The target is a YhcH/YjgK/YiaL family protein from Spirochaetia: MLFDVLDTMEWYIPLYPLMRQVIGIMDRSLPHDDEPGQYLVDGIKYEVLSYANGKDAEIQQAREDQMHIVLEGEELISLQEDKDPSVVLIATEGRFVIFKAGEYYKSSLQVGSSNVVKKVVFTLTQPQS

The starting design is a 63-residue minibinder: SSPWERLREVEDRIKSMSLEELLERLNEILRDAIEEGASEEELEEIIRIKQNIINEYLIIKSQ

The predicted pose of the binder on its target:
Amino acid sequence: MLFDVLDTMEWYIPLYPLMRQVIGIMDRSLPHDDEPGQYLVDGIKYEVLSYANGKDAEIQQAREDQMHIVLEGEELISLQEDKDPSVVLIATEGRFVIFKAGEYYKSSLQVGSSNVVKKVVFTLTQPQS
Amino acid sequence: SSPWERLREVEDRIKSMSLEELLERLNEILRDAIEEGASEEELEEIIRIKQNIINEYLIIKSQ
Repeated sequence: MLFDVLDTMEWYIPLYPLMRQVIGIMDRSLPHDDEPGQYLVDGIKYEVLSYANGKDAEIQQAREDQMHIVLEGEELISLQEDKDPSVVLIATEGRFVIFKAGEYYKSSLQVGSSNVVKKVVFTLTQPQS
Repeated sequence: SSPWERLREVEDRIKSMSLEELLERLNEILRDAIEEGASEEELEEIIRIKQNIINEYLIIKSQ
């Protein structure tokens, strides 16, 4: 799991070449204006999600390297290692999280009384040519 | 001092830092390395170490 502030996105281009497309899309505010759904823009896939956070959440597995950016609200994210959460953080505006393919995590957890979140999830992996 | 020595100095002090202070210090190191012309391989290594420090910090603060 990779965690940082959005201002640093360009520094991660060597690790994630598709970060160039993420930056371009975010600079245009496309996910902010998008309805919930799946999109393919500039050769990168992203999904816009809007949901109510809960007291508990199902464990999910990242199928590919994926970048989570909160657009509105906030949620608790926990990285699941073995049988217990190992890392817990608040995902909010101005931050990003990248889960590597194969990592297990929980998201959609309540932060205090805040129960609604809008976020975008970018798939950072390209098909092999 | 080298980026790796500066990273170790930050790691030694993580318990006394806020998250915002930690990120500021780590990002200063990475920015300086970029400006000094570090290779792509060196930048990848610096980023890897930086993320390990952030993960260590988050584990400590989750306890």

The binder's second and third helices face a site built from the target's N-terminal strand (Leu2 to Val5), a helical stretch bearing Trp11, Tyr12, Pro14 and Leu15, and further strands bearing Val87, Val88, Leu89 and Arg95. All structures and binding changes here are computed, not measured.

## Positions 34, 44 and 50

Is the Ile34→Gln, Glu44→Asp, Lys50→Glu mutant predicted to bind more strongly than the starting design? No, it appears to bind far more weakly, and it cannot be placed reliably on the target. The original residues meet the target's Trp11, Leu15 and Asp4 respectively, with Lys50 also hydrogen-bonding to Tyr12. Turning Lys50's salt bridge with Asp4 into a meeting of like charges may hurt, though no substitution is tested alone.

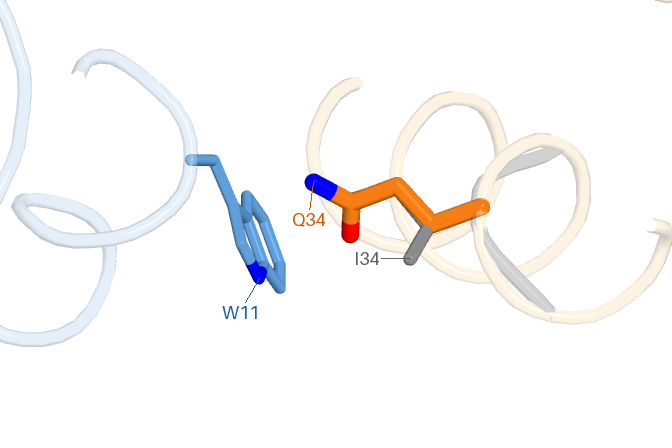
Ile34→Gln near target Trp11, overlaid on the earlier pose, with the old side chain gray, the new one orange and target residues blue. Each close-up shows one of several predicted models, with close polar atoms joined by dashes; the text follows the consensus of the predictions, so the two can differ.

## Positions 44, 47 and 51

What happens to predicted affinity when Glu44→Ile, Ile47→Lys and Gln51→Glu are introduced? It falls sharply, and no dependable pose emerges. Ile47 normally rests against the target's Tyr12 and Leu15, while Gln51 touches Leu2 and hydrogen-bonds to Tyr12 and the Phe3 backbone. Burying charges among these largely nonpolar groups is plausibly costly.

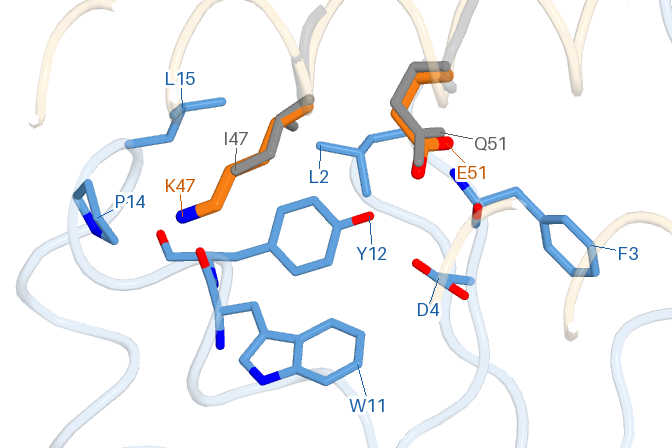
Gln51→Glu and Ile47→Lys overlaid on the earlier pose, near target Phe3, Tyr12 and Leu15.

## Position 44

Is Glu44→Ile alone an improvement over the running best, still the starting design? Yes, a predicted improvement. Glutamate touches only the target's Leu15, whereas isoleucine reaches Pro14 too, and a hydrocarbon side chain likely suits this nonpolar pair. This mutant becomes the running best, and it suggests that the previous loss comes from positions 47 or 51.

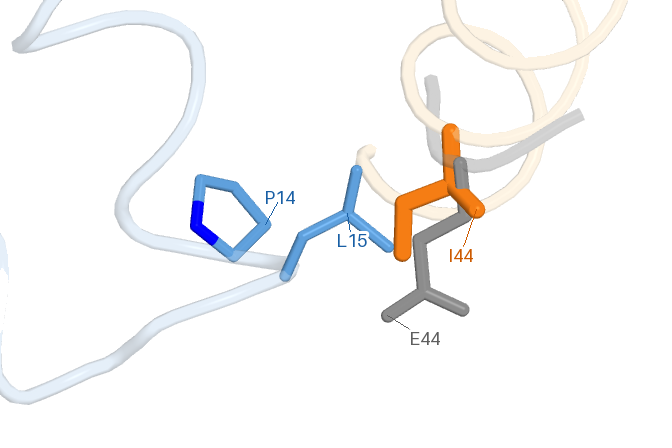
Glu44→Ile beside target Pro14 and Leu15.

## Position 51

What does Gln51→Asn do to modelled affinity? Nothing meaningful. The shorter amide gives up the hydrogen bond to the target's Phe3 backbone but still touches Leu2 and bonds to Tyr12, so the backbone bond seems dispensable. The running best keeps Gln51.

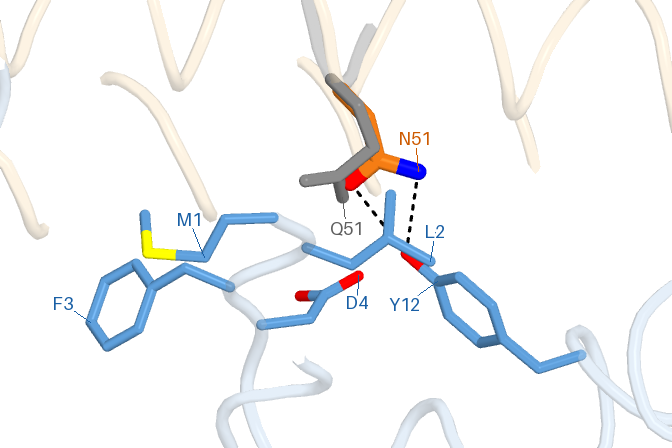
Gln51→Asn among target Leu2, Phe3 and Tyr12.

## Position 20

How does Glu20→Arg change affinity for the target? The prediction is that it lowers it. Glu20 forms a salt bridge with the target's Arg95, while arginine finds no lasting partner. Exchanging an attraction for a pair of positive charges probably explains the loss, and Glu20 stays.

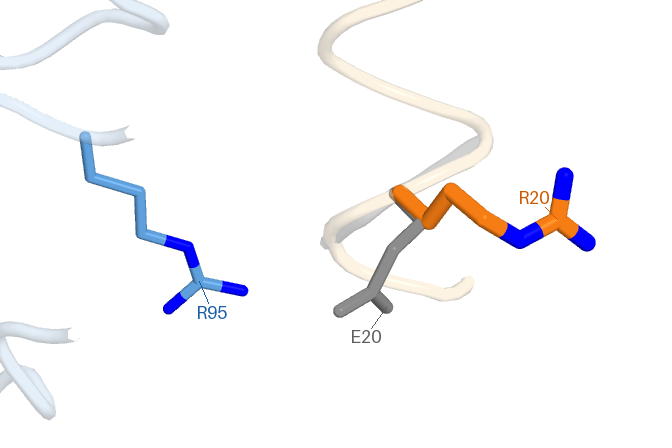
Glu20→Arg and target Arg95.

## Positions 31, 44 and 51

Is the Arg31→Lys, Ile44→Lys, Gln51→Asp mutant predicted to bind more strongly? No, it appears weaker and is set aside. The lysines preserve their predecessors' contacts with the target's Trp11, Pro14 and Leu15, and the binder's Asn27 gains Thr8. Asp51 still touches Leu2 but loses the hydrogen bonds to Phe3 and Tyr12. Since asparagine is tolerated there, the added charge or missing Tyr12 bond may matter, as may a charge at 44.

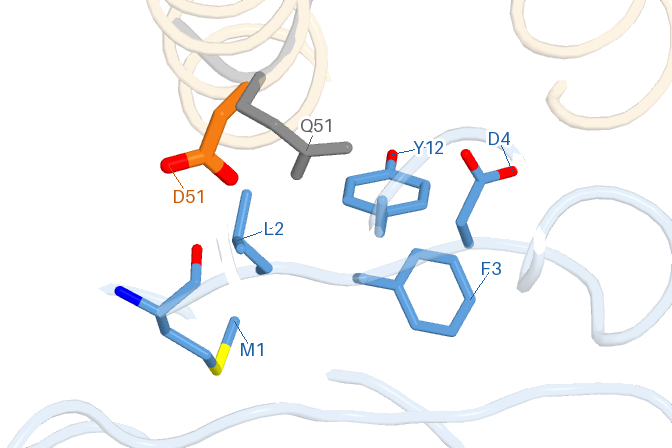
Gln51→Asp near target Leu2, Phe3, Asp4 and Tyr12.

## Position 40

What happens to computed affinity when Glu40→Leu is introduced? It drops steeply. Both side chains lie against the target's Pro14, so the contacts do not explain the result. Glu40 is retained.

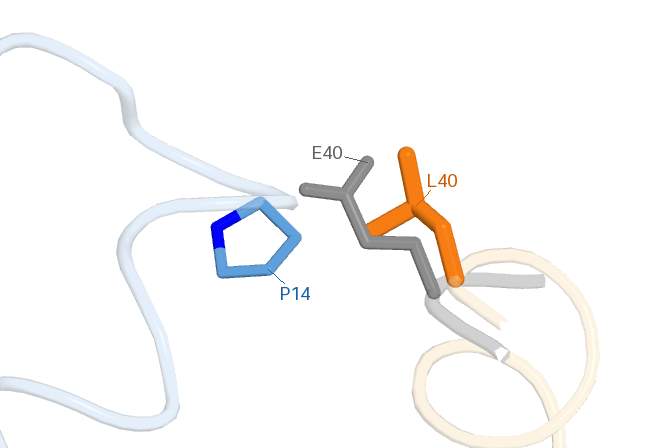
Glu40→Leu next to target Pro14.

## Positions 27 and 55

Is the Asn27→His, Asn55→Phe mutant an improvement over the running best? Yes, it is predicted to bind better. His27 keeps the hydrogen bond to the target's Asp4 and the contact with Trp11, and adds Thr8. Phe55 trades a hydrogen bond to the Met1 backbone for contact with Met1, Leu79 and Val87, a nonpolar cluster that should suit an aromatic ring. Elsewhere, the binder's Ile47 gains Trp11, while Ile44 loses Leu15 and Ile59 loses Val87. Both substitutions carry forward, their separate effects unknown.

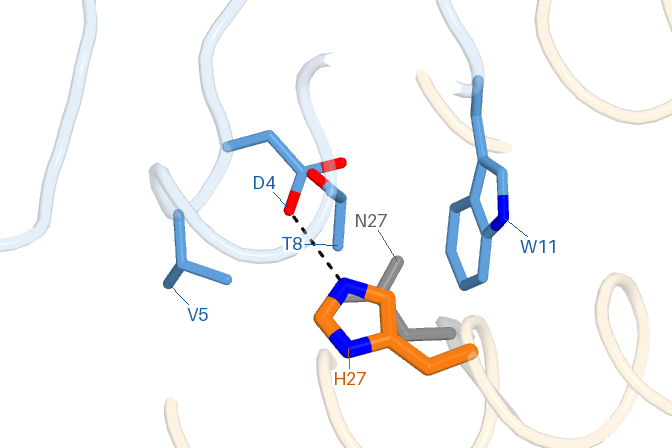
Asn27→His near target Asp4, Thr8 and Trp11.

## Positions 30, 34 and 51

What do Leu30→Phe, Ile34→Leu and Gln51→Leu do to expected affinity? They lower it greatly, leaving no trustworthy model of the complex. Leu30 and Ile34 both lean on the target's Trp11, where altered shapes may fit poorly, and leucine cannot supply Gln51's hydrogen bonds to Phe3 and Tyr12. Any of these could be responsible, and none is kept.

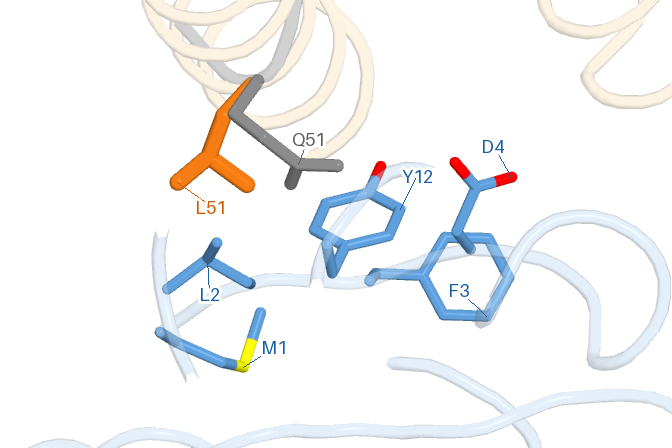
Gln51→Leu overlaid on the earlier pose, near target Leu2, Phe3 and Tyr12.

## Positions 19 and 62

How do Leu19→Glu and Ser62→Glu change affinity? They are predicted to lower it by a wide margin. Glu19 gains a salt bridge to the target's Arg95 but abandons Phe3, and Glu62 touches Val88 without serine's hydrogen bond to its backbone. The binder's Ile44 regains Leu15 as Ile47 loses Trp11. The new ion pair apparently cannot repay what is lost, so the pair is dropped.

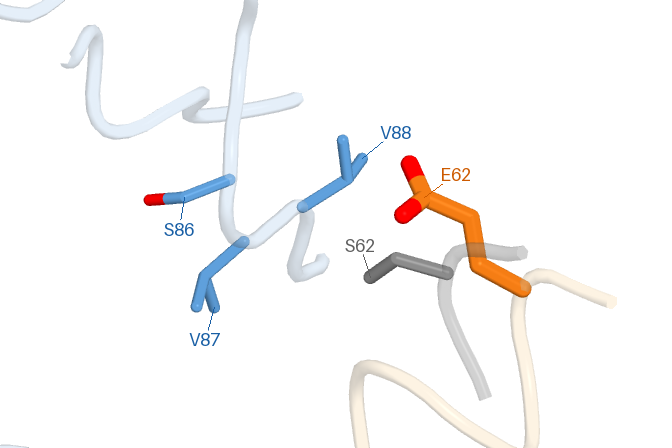
Ser62→Glu beside target Ser86, Val87 and Val88.

## Positions 27 and 40

Is the His27→Asn, Glu40→Pro mutant predicted to bind more strongly? No, it appears to bind more weakly, so the running best stands. Asn27 matches histidine's contacts with the target's Asp4, Thr8 and Trp11, but Pro40 slips away from Pro14, and the binder's Ile47 loses Trp11. Proline, which also constrains the backbone, is the likelier cause, though it is not isolated.

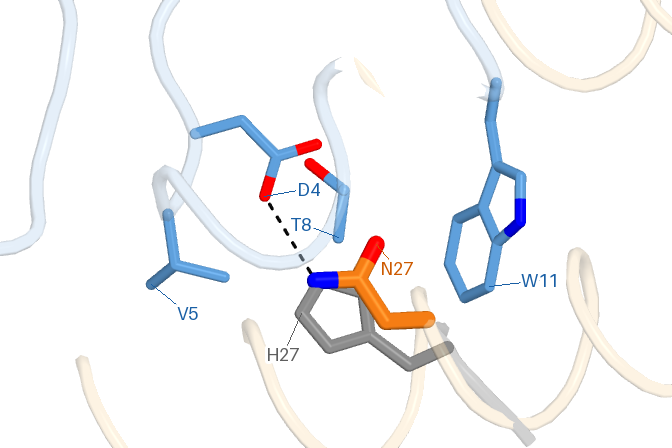
His27→Asn near target Asp4, Thr8 and Trp11.

## Position 31

What happens to predicted affinity when Arg31→Glu is introduced? It falls. Arg31 only grazes the target's Trp11 in the running best, and glutamate makes no persistent contact, but its neighbours shift. The binder's His27 leaves Asp4 and Trp11 for Asp7, Lys50 loses its bond to Tyr12, and Leu23 gains Val5. Negative charge near the target's aspartates may unsettle this region, and Arg31 stays.

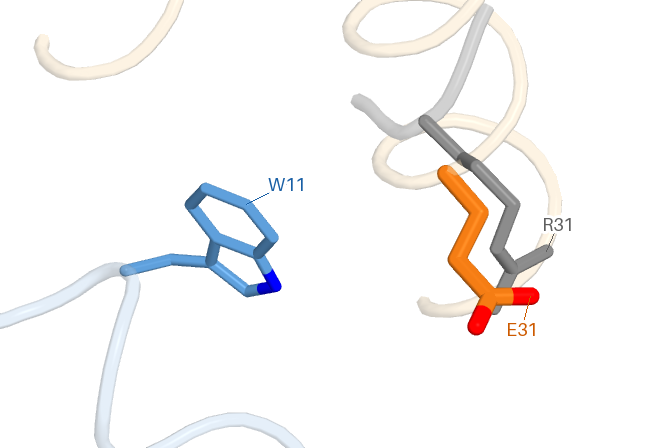
Arg31→Glu and target Trp11.

## Position 23

Is Leu23→Ala an improvement over the running best? No, the prediction is a large step backward, with no credible placement on the target. Leu23 merely brushes the target's Phe3, Asp4 and Val5. Its bulk may nonetheless fill space at the interface or support the binder's own fold, which alanine's methyl group could not do.

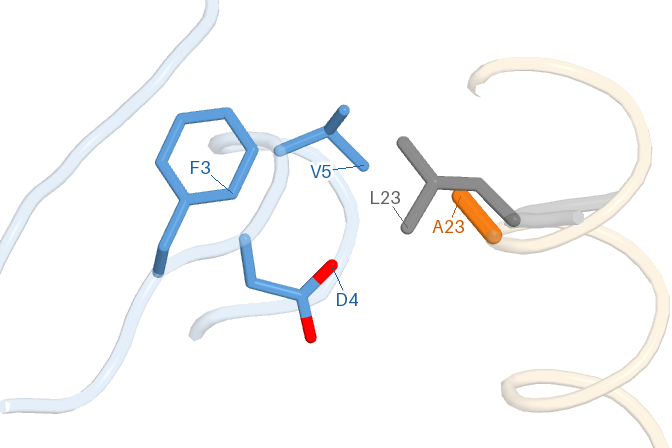
Leu23→Ala facing target Phe3, Asp4 and Val5.

## Positions 23, 25 and 27

What do Leu23→Phe, Arg25→Glu and His27→Asn do to modelled affinity? They raise it. Phe23 sits firmly against the target's Phe3, Asp4 and Val5, which leucine only skims. Position 25 stays clear of the target, and Asn27 keeps histidine's partners. The binder's Ile44 gains Leu15 and Leu58 gains Phe3, while Ile47 loses Trp11. Better filling at 23 would fit the alanine result, but the gain belongs to the three substitutions together, and all enter the running best.

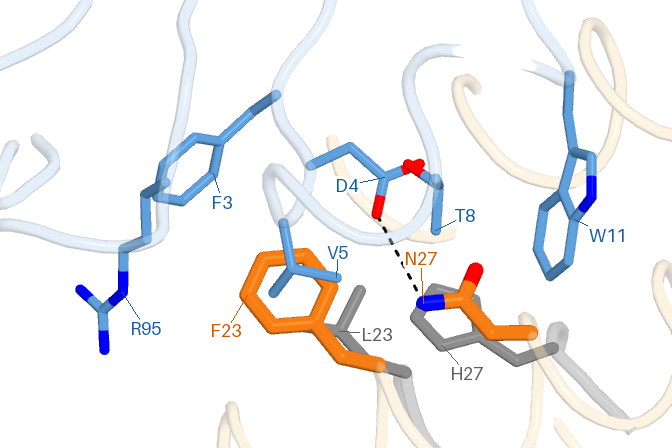
His27→Asn and Leu23→Phe near target Phe3, Asp4, Val5, Thr8 and Trp11.

## Positions 27 and 47

How do Asn27→Gln and Ile47→Ser change affinity? They are expected to lower it substantially. The longer Gln27 retains the target's Thr8 but loses Trp11 and the Asp4 hydrogen bond. Small, polar Ser47 no longer reaches Tyr12 or Leu15, and the binder's Arg31 also leaves Trp11. Either substitution could undermine the hold on the target's helical stretch, and neither is kept.

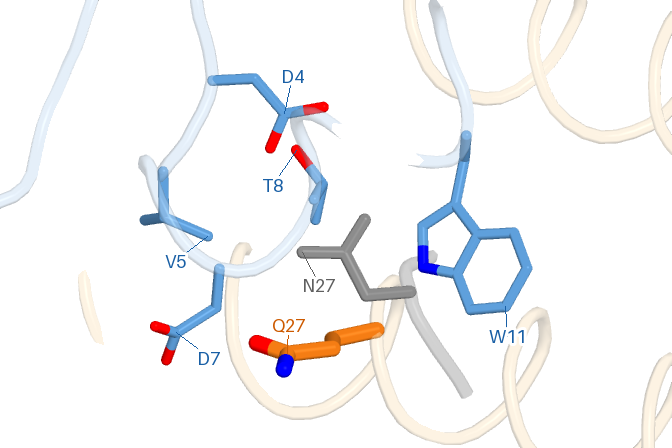
Asn27→Gln near target Asp4, Thr8 and Trp11.

## Position 44 again

Is the Ile44→Val mutant predicted to bind more strongly? No, it appears comparable. Valine keeps the target's Leu15 but lets go of Pro14. Meanwhile the binder's Ile47 swaps Leu15 for Trp11, and Asn27 loses its Asp4 bond. Nonpolar character at 44 may therefore matter more than reaching Pro14. The running best keeps Ile44.

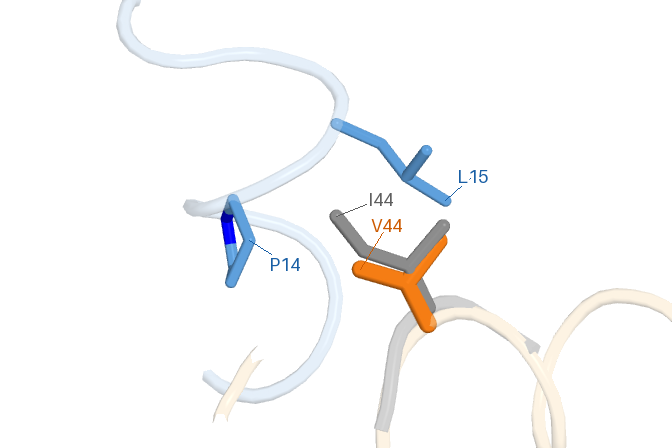
Ile44→Val beside target Pro14 and Leu15.

## The resulting design

The best design overall is the Leu23→Phe, Arg25→Glu, His27→Asn mutant: SSPWERLREVEDRIKSMSLEELFEELNEILRDAIEEGASEEELIEIIRIKQNIIFEYLIIKSQ

With Asn27 restored, it differs from the start by Leu23→Phe, Arg25→Glu, Glu44→Ile and Asn55→Phe. It is predicted to bind far better, through a confidently modelled interface.

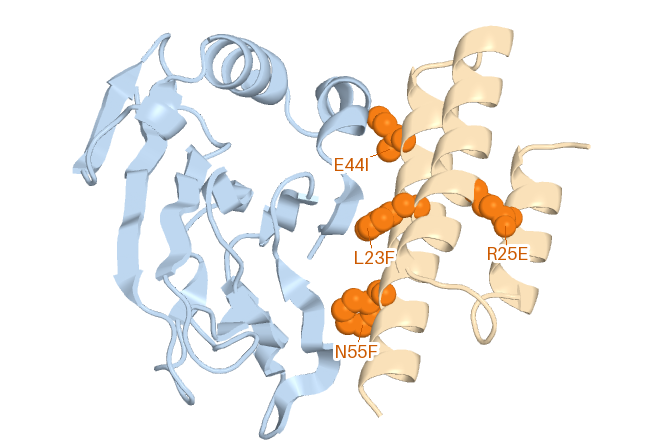
The final complex, with the target pale blue, the binder pale orange and side chains that differ from the start as orange spheres.

## What this target wants

The predictions favor broad nonpolar coverage. The binder's Leu19, Phe23, Ile54 and Leu58 gather around the target's Phe3, and Phe55 covers Met1, Leu79 and Val87, although both phenylalanines arrive alongside other substitutions. Leu30 and Ile34 meet the target's Trp11, and Ile47 meets Tyr12 and Leu15. Position 44 does well with isoleucine or valine.

Among polar residues, the predictions favor Glu20 opposite the target's Arg95, asparagine or histidine at 27 by Asp4, and a neutral amide at 51 bonding to Tyr12. Arg31 and Glu40 are worth keeping. So, on evidence from combined substitutions only, are Lys50, paired with the target's Asp4, and Ser62, bonded to the Val88 backbone.

They disfavor reversing the charge at 20 or 31, shrinking 23 to alanine and placing leucine at 40. Less certainly, they argue against polar residues at 19 or 47, acids at 50 or 51, proline at 40 and reshaping the side chains around the target's Trp11.